Target, the thiamine biosynthesis protein ThiS from Bacillales: MELRINGQPVTVPDTIVTIDDLIHHFKLNQRMIIVEQNRNILIKENHQKTTVQNGDHIELVQFVGGG

Starting binder, a 126-residue nanobody: EVQLVESGGGLVQPGGSLRLSCAASGFTFSDYWMYWVRQAPGKGLEWVATINKDGYNTYYVDSVKGRFTISRDNAKKSLYLQMNSLRAEDTAVYYCARASRGRDGIFYIFSEEDYRGQGTLVTVSS

Predicted starting complex, target first:
């Protein structure tokens, strides 16, 4: 499956079904994350409910630091 | 080299307004998520607001939602923070920052290495 992630073409396994699967694939599940799919903001409650489609434009942004 | 220069801070009464600006240079501004952080006296850093590459989506910490507006002008390579209904607890040095791109292509924000300017002081006092 081919996606555009943060503006770059990326091939991910066809076993990726949901946005939650994609987050785990990149090991981004330990901290707060911002997810956009085709300009739509995806809240955490929808990550397991939202499927990834071939050719999707996804932004993945993770919070790293903090006080 | 990447440079971010904040301006627009000052002394303002509670309930007042300020507009912060950030001039960016040394990178392709429109390719990056941008954000504001602040540091109150004697406290750690607090994330305030984040804006995506084209400014279509914006994100805020709950304590400023409805009062602050983050915006950007990619033609002018500038980031803004409009601050309304200011409160004493908003007193802080405000920093403009650029998201980092990791080796995996993922954007990371609120990293210690993303603090790029000297900041601009906002003081909210009677």
């Amino acid at each position: 499956m081919e996606l555009r992630i943060n503006g770059q073409p990326v091939t991910v396994p066809d076993t990726i079904v949901t946005i939650d699967d994609l987050i785990h694939h990149f090991k981004l599940n330990q901290r707060m994350i911002i997810v956009e799919q085709n300009r739509n903001i995806l809240i955490k409650e929808n990550h397991q409910k939202t499927t990834v489609q071939n050719g999707d434009h996804i932004e993945l942004v993770q919070f790293v630091g903090g006080g | 080299e990447v440079q971010l220069v904040e301006s627009g801070g000052g002394l303002v009464q509670p309930g007042g307004s300020l507009r912060l600006s950030c001039a960016a240079s040394g990178f392709t501004f429109s390719d990056y998520w941008m954000y504001w952080v602040r540091q109150a006296p004697g406290k750690g850093l607090e994330w305030v607001a984040t804006i995506n590459k084209d400014g279509y989506n914006t994100y805020y910490v709950d304590s400023v939602k409805g009062r602050f507006t983050i915006s950007r002008d990619n033609a002018k390579k500038s980031l803004y923070l409009q601050m309304n209904s200011l409160r004493a607890e908003d007193t802080a040095v405000y920093y403009c920052a650029r998201a980092s791109r990791g080796r995996d292509g993922i954007f990371y924000i609120f990293s210690e290495e993303d603090y790029r300017g000297q900041g601009t002081l906002v003081t909210v006092s009677s």

The nanobody's CDR3 loop runs along the target strand from Leu60 toward the glycine-rich tail. CDR1 and CDR2 cover an adjoining surface, where the target's hydrophobic Ile34, Ile41 and Val61 lie beside charged Glu36, Arg39 and Glu59.

All structures and binding changes here are computer predictions, not laboratory measurements. Each variant is compared with the reference, the best design so far. Numbering is sequential along each chain, without an antibody scheme.

## Proline at 109

Q: Ile109 in CDR3 rests against target Val61 and Phe63 and makes backbone hydrogen bonds with Gln62 and Val64. Is proline in place of Ile109 a neutral change for binding?

A: No, it is predicted to be highly detrimental. No reliable bound arrangement emerges. Proline lacks an amide hydrogen and restricts the backbone, so it probably disrupts pairing with the target strand.

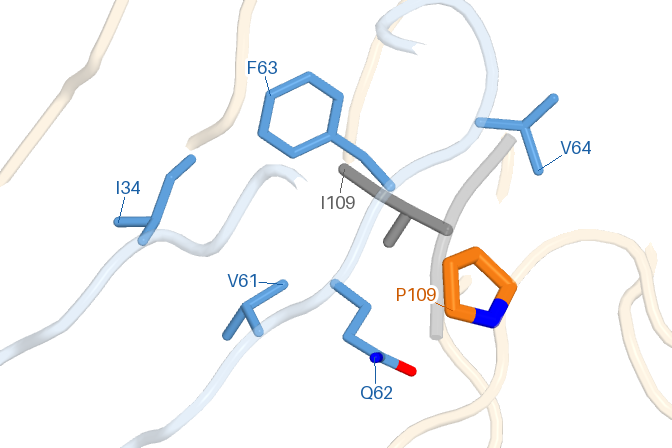
Proline (orange) in place of Ile109 (gray), with target Val61, Gln62, Phe63 and Val64 in blue. Each close-up shows one of several predicted models, with close polar atoms joined by dashes; a bond that most other predictions lack is treated as absent in the text.

## Methionine at 33

Q: Trp33 in CDR1 touches target Ile34, Glu36, Glu59 and Val61, and hydrogen-bonds to Glu59. Is methionine in place of Trp33 enhancing, neutral or detrimental for affinity?

A: Strongly detrimental, as computed. The binder's placement is too uncertain to assign contacts. Methionine is hydrophobic, but presumably cannot stand in for a broad ring that also donates a hydrogen bond.

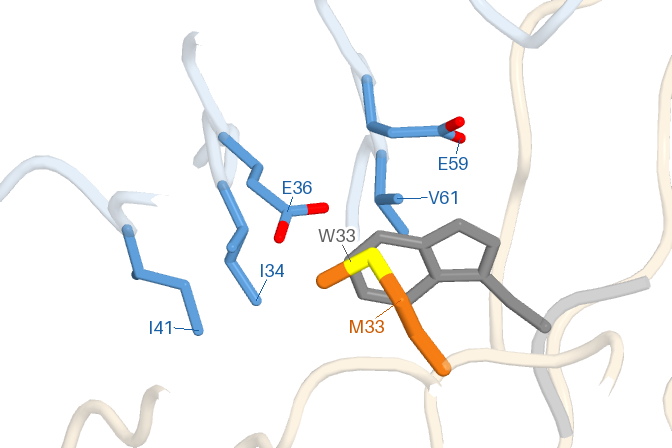
Methionine in place of Trp33, with target Ile34, Glu36, Glu59 and Val61.

## Lysine at 56

Q: Tyr56 in CDR2 leans on target Arg39. Is the variant with lysine in place of Tyr56 better, worse or the same as the reference?

A: About the same in predicted binding, so tyrosine stays. Lysine still touches target Arg39 and hydrogen-bonds to its backbone and to Asn40. Bringing like charges together may cancel the benefit of those bonds.

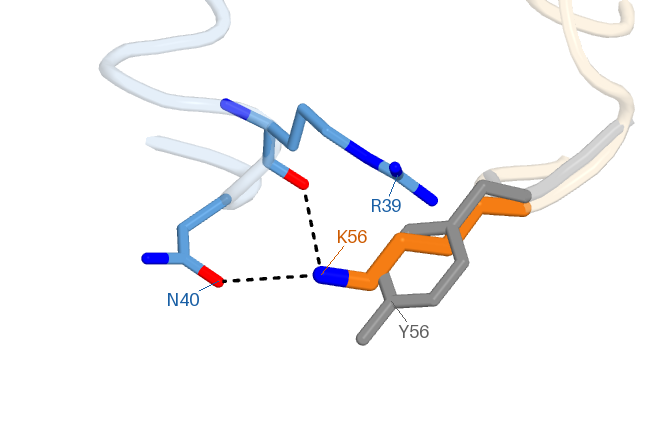
Lysine in place of Tyr56, with target Arg39 and Asn40.

## Serine at 54

Q: Asp54 in CDR2 forms a salt bridge with target Arg39. With serine in place of Asp54, is binding tightened or loosened?

A: Seemingly neither, in the prediction, and the mutation is not kept. Serine makes no lasting target contact. The salt bridge may be worth little, as is common where water competes for the charges.

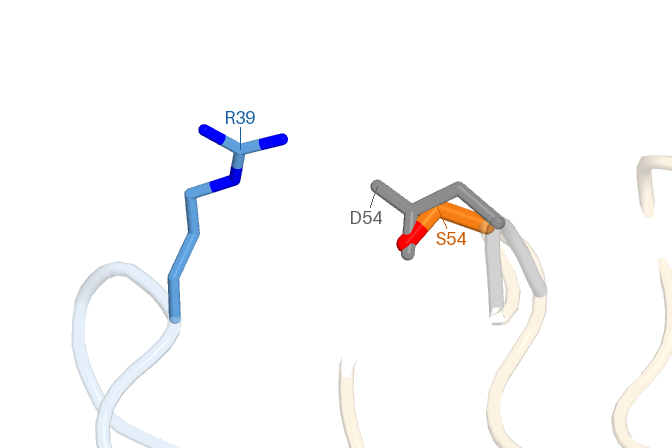
Serine in place of Asp54, with target Arg39.

## Isoleucine at 110

Q: Phe110 in CDR3 lies against target Gly65 and Gly66, with a backbone hydrogen bond to Gly65. Does isoleucine in place of Phe110 weaken or strengthen binding?

A: Neither; modelled binding is about steady, and the reference stands. Isoleucine keeps the bond and contact with target Gly65 but loses Gly66, suggesting that the ring's extra reach adds little.

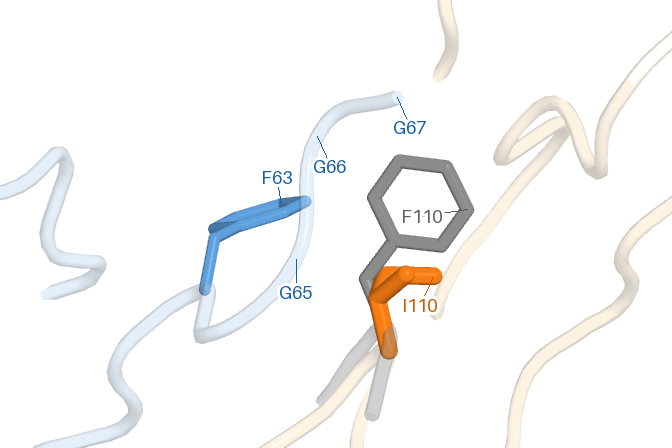
Isoleucine in place of Phe110, with target Phe63 and Gly65 to Gly67.

## Leucine at 54

Q: The reference still pairs Asp54 in CDR2 with target Arg39. Is leucine in place of Asp54 a neutral change?

A: Yes, it is predicted to be roughly neutral, and aspartate stays. The salt bridge disappears with no stable contact to replace it. Since both serine and leucine are tolerated, this position probably contributes little.

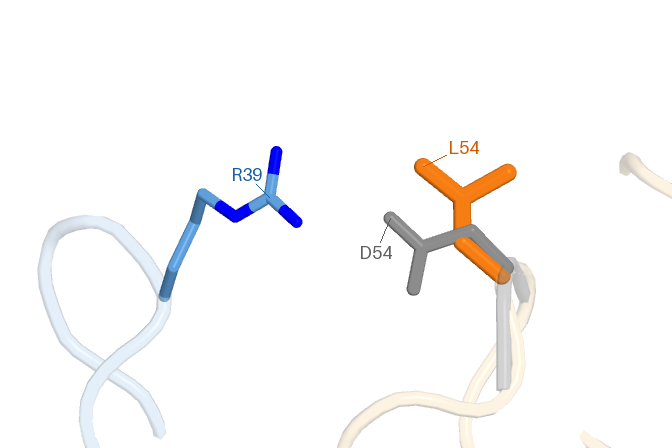
Leucine in place of Asp54, with target Arg39.

## Lysine at 33

Q: Trp33 in CDR1 spans the target's hydrophobic Ile34 and Val61 and acidic Glu36 and Glu59. How would you classify lysine in place of Trp33: enhancing, neutral or detrimental?

A: Detrimental, with a large computed loss. Lysine forms salt bridges with target Glu36 and Glu59, but the binder shifts. Its Tyr35 now meets target Ile34, and its Val37 and Leu45 meet target Phe63. Meanwhile, binder Asn52 loses its hydrogen bond to target Glu36, and binder Lys53 and Asp54 lose their salt bridges. Matching charges apparently cannot replace the ring that seats the binder.

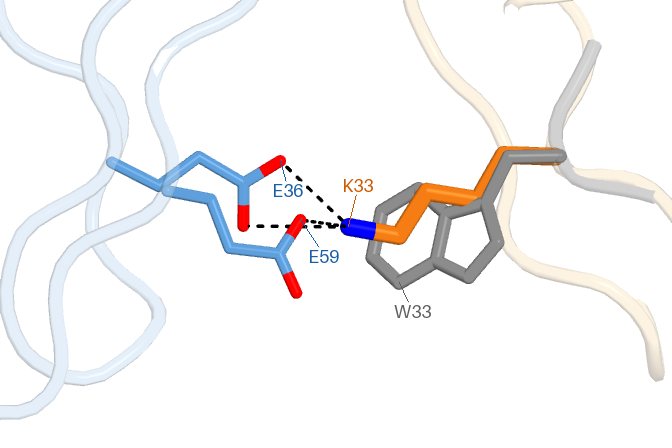
Lysine in place of Trp33, with target Glu36 and Glu59 and the old binder overlaid on the new pose.

## Glutamine at 110

Q: Phe110 in CDR3 meets the target tail at Gly65 and Gly66. Is the variant with glutamine in place of Phe110 better, worse or the same for binding?

A: Better, by prediction, and it becomes the reference. Glutamine keeps the backbone bond and contact with target Gly65. Isoleucine does so too, so contacts do not explain the gain. A flexible polar side chain may be more comfortable beside the tail's accessible backbone.

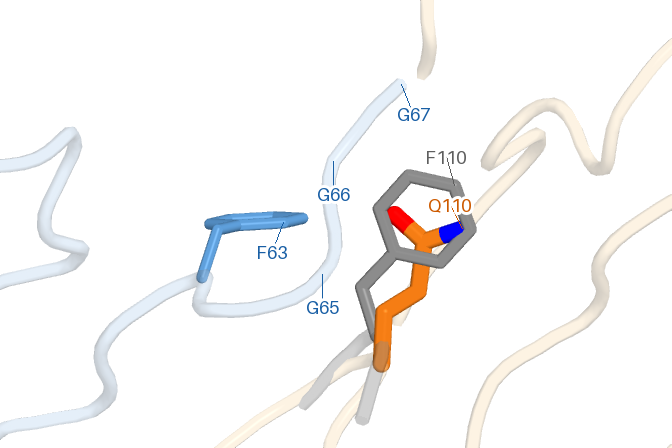
Glutamine in place of Phe110, with target Phe63 and Gly65 to Gly67.

## Tyrosine at 109

Q: Ile109 in CDR3 sits on target Val61 and Phe63 while its backbone pairs with Gln62 and Val64. With tyrosine in place of Ile109, is binding tightened or loosened?

A: Greatly loosened, by the look of the prediction. Tyrosine touches target Val61, Gln62 and Phe63, but the backbone bonds vanish, and binder Ile106 loses target Phe26. The larger ring likely pries the loop off the strand.

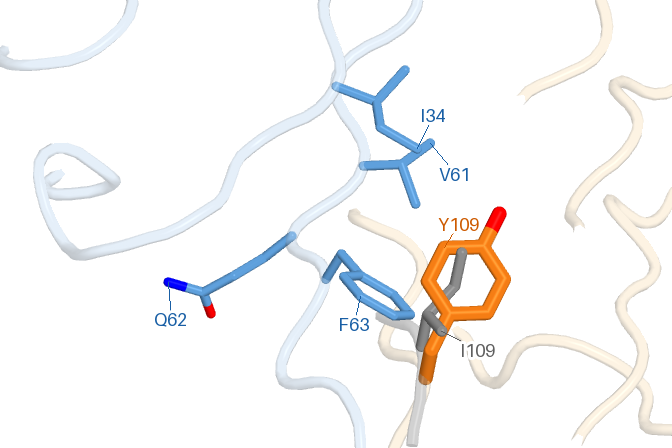
Tyrosine in place of Ile109, with target Ile34, Val61, Gln62 and Phe63.

## Arginine at 59

Q: The binder's Tyr59, in CDR2, contacts target Ile34 and Ile41 and hydrogen-bonds to Glu36. Does arginine in place of Tyr59 weaken or strengthen binding?

A: It weakens predicted binding. Arginine retains only target Ile34 and forms no salt bridge with Glu36. Binder Asn57 also loses its bond to the target Arg39 backbone. New contacts from binder Lys53 to target Glu59 and binder Tyr56 to target Glu36 apparently cannot make up for tyrosine's well-placed ring and hydroxyl.

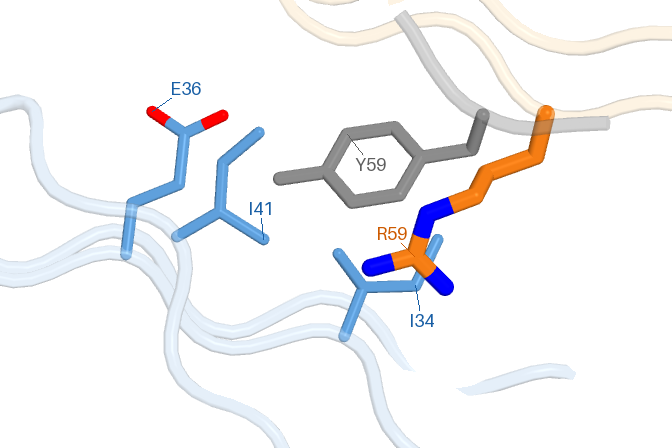
Arginine in place of Tyr59, with target Ile34, Glu36 and Ile41.

## Tyrosine at 33

Q: Trp33 in CDR1 covers target Ile34, Glu36, Glu59 and Val61, donating a hydrogen bond to Glu59. Is tyrosine in place of Trp33 neutral as far as binding goes?

A: No, the modelled effect is severely detrimental. Tyrosine keeps the bond to target Glu59 but nestles only against Val61, and binder Lys53 loses its salt bridge. With methionine and lysine also faring badly, tryptophan's full breadth seems to matter.

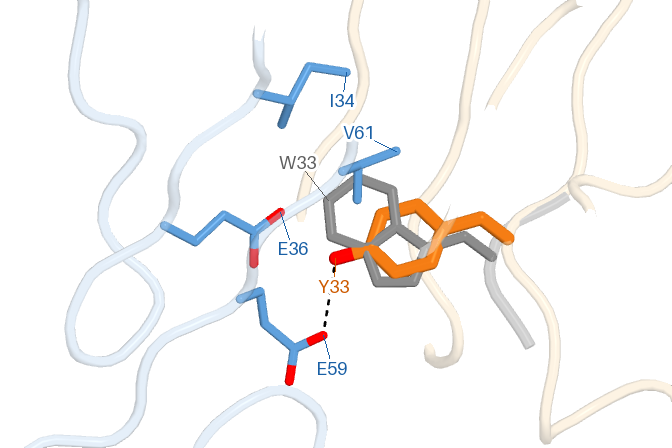
Tyrosine in place of Trp33, with target Ile34, Glu36, Glu59 and Val61.

## Tyrosine at 107

Q: Phe107 in CDR3 touches target Asn6 and Val61, and its backbone pairs with Leu60 and Gln62. Is tyrosine in place of Phe107 enhancing, neutral or detrimental?

A: Detrimental to computed affinity. The contacts are unchanged and do not explain the loss. Perhaps the added hydroxyl is partly buried without a partner.

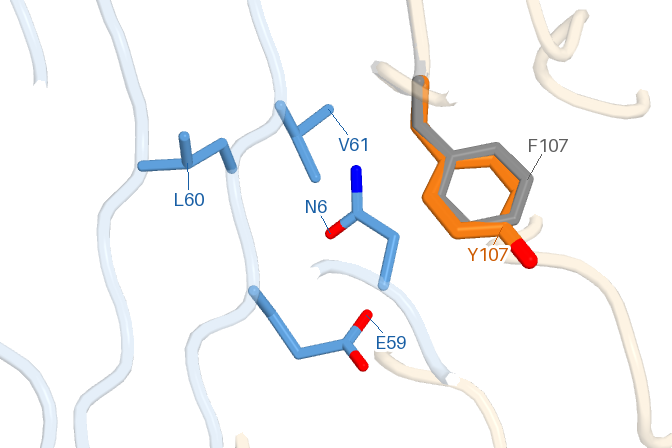
Tyrosine in place of Phe107, with target Asn6, Glu59, Leu60 and Val61.

## Glutamine at 57

Q: Asn57 in CDR2 fits against target Glu36 and Ile41, hydrogen-bonding to Glu36 and the Arg39 backbone. Is the variant with glutamine in place of Asn57 better, worse or the same as the reference?

A: Far worse in predicted binding. Glutamine still touches target Glu36 and Ile41, and binder Arg101 gains contact with target Gln8, but the hydrogen bonds at position 57 are gone. The extra methylene probably carries the amide past its partners.

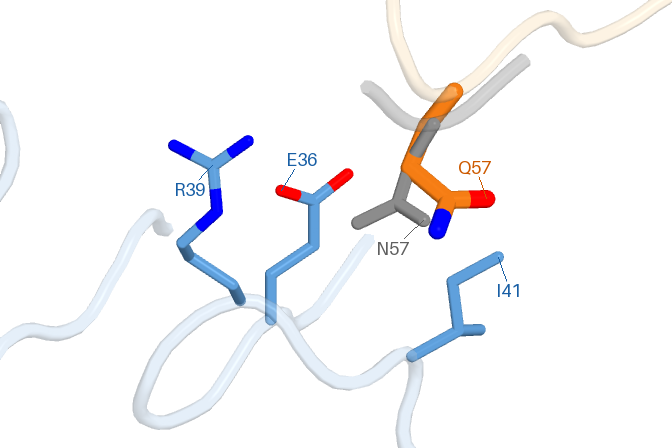
Glutamine in place of Asn57, with target Glu36, Arg39 and Ile41.

## Tyrosine at 101

Q: Arg101 in CDR3 hydrogen-bonds to the backbone of target Asn6. With tyrosine in place of Arg101, is binding tightened or loosened?

A: Tightened, according to the prediction, and this variant, which retains Gln110, becomes the reference. Tyrosine gives up the bond and only grazes target Asn6 and Gln8, so contacts leave the gain unexplained. Removing a flexible, charged side chain might help the loop settle.

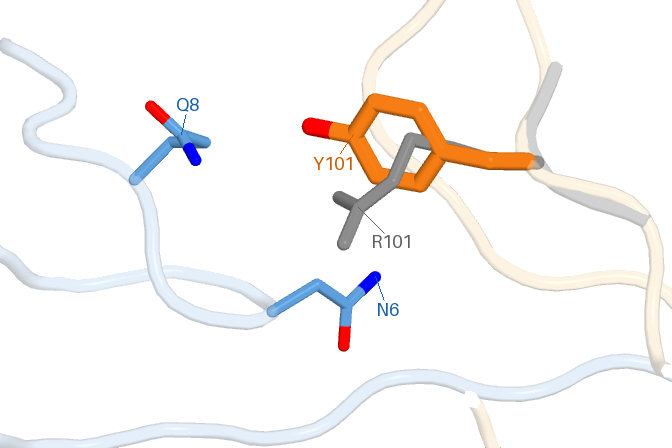
Tyrosine in place of Arg101, with target Asn6 and Gln8.

## Lysine at 106

Q: Ile106 in CDR3 tucks against target Phe26, Leu28 and Leu60. Does lysine in place of Ile106 weaken or strengthen binding?

A: It weakens modelled binding sharply. Lysine finds no stable partner, and the binder moves. Its Trp33 and Lys53 lose hydrogen bonds and its Asn52 loses packing against target Glu36, although its Tyr35 and Tyr101 gain contact with target Phe63 and Asn6, respectively. The likely cause is the cost of burying a charge in a hydrophobic patch.

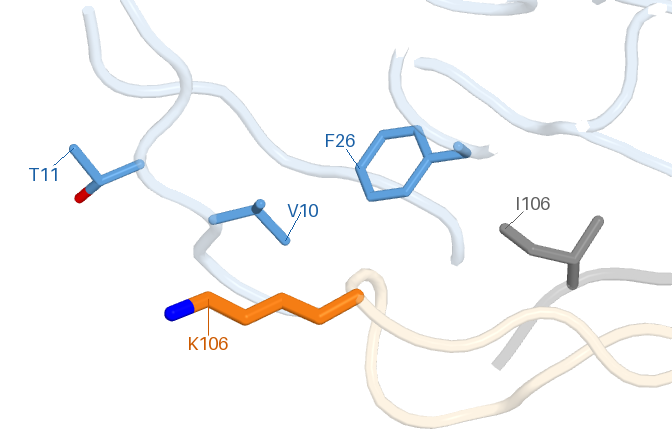
Lysine in place of Ile106, with target Val10, Thr11 and Phe26 and the old binder overlaid on the new pose.

## Tyrosine at 110

Q: Gln110 in CDR3 touches target Gly65 and shares a backbone hydrogen bond with it. Is tyrosine in place of Gln110 a neutral change?

A: No, it is predicted to be detrimental, so glutamine stays. Tyrosine keeps those interactions and adds target Phe63 and Gly66, while binder Ser111 reaches target Val64. The added contacts do not account for a loss, but glutamine also outperforms phenylalanine and isoleucine, suggesting a preference for a flexible polar residue.

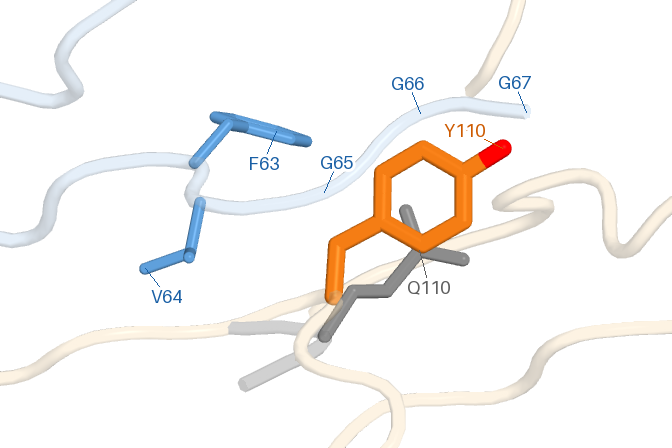
Tyrosine in place of Gln110, with target Phe63 to Gly67.

## The resulting design

The best design carries glutamine in place of Phe110 and tyrosine in place of Arg101, and is predicted to bind far better than the starting nanobody.

Its sequence: EVQLVESGGGLVQPGGSLRLSCAASGFTFSDYWMYWVRQAPGKGLEWVATINKDGYNTYYVDSVKGRFTISRDNAKKSLYLQMNSLRAEDTAVYYCARASYGRDGIFYIQSEEDYRGQGTLVTVSS

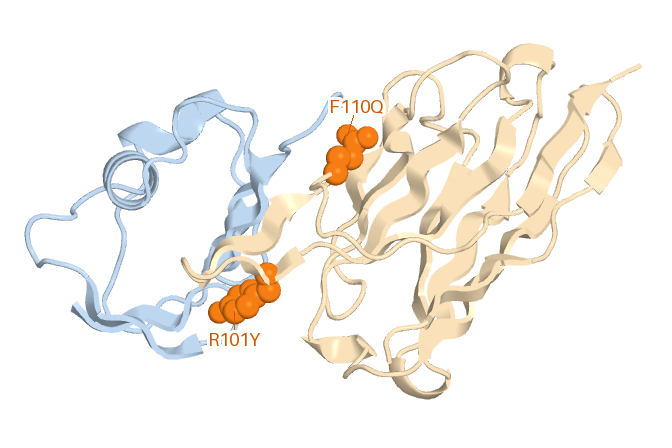
The whole final complex, with the target pale blue, the binder pale orange, and binder Tyr101 and Gln110 as orange spheres.

## What ThiS wants from a binder

The predictions favor a CDR3 backbone paired with the target from Leu60 to Gly65. Along it, they favor hydrophobic binder side chains: Ile106 for the target's Phe26, Leu28 and Leu60 patch, Phe107 without a hydroxyl, and compact Ile109 over target Val61 and Phe63. Around target Glu36 and Glu59, they favor binder residues that combine shape with hydrogen bonding: broad Trp33, short Asn57 and aromatic Tyr59.

Elsewhere the binder has more freedom. Positions 54 and 56 tolerate the mutations tried, while glutamine at 110 and tyrosine at 101 improve predicted binding without adding close contacts of their own. The predictions argue against proline or a bulky ring at 109, a charge at 106, a smaller residue at 33, a longer amide at 57, and trading the aromatics at 33 or 59 for positive charges just because the target has acids nearby.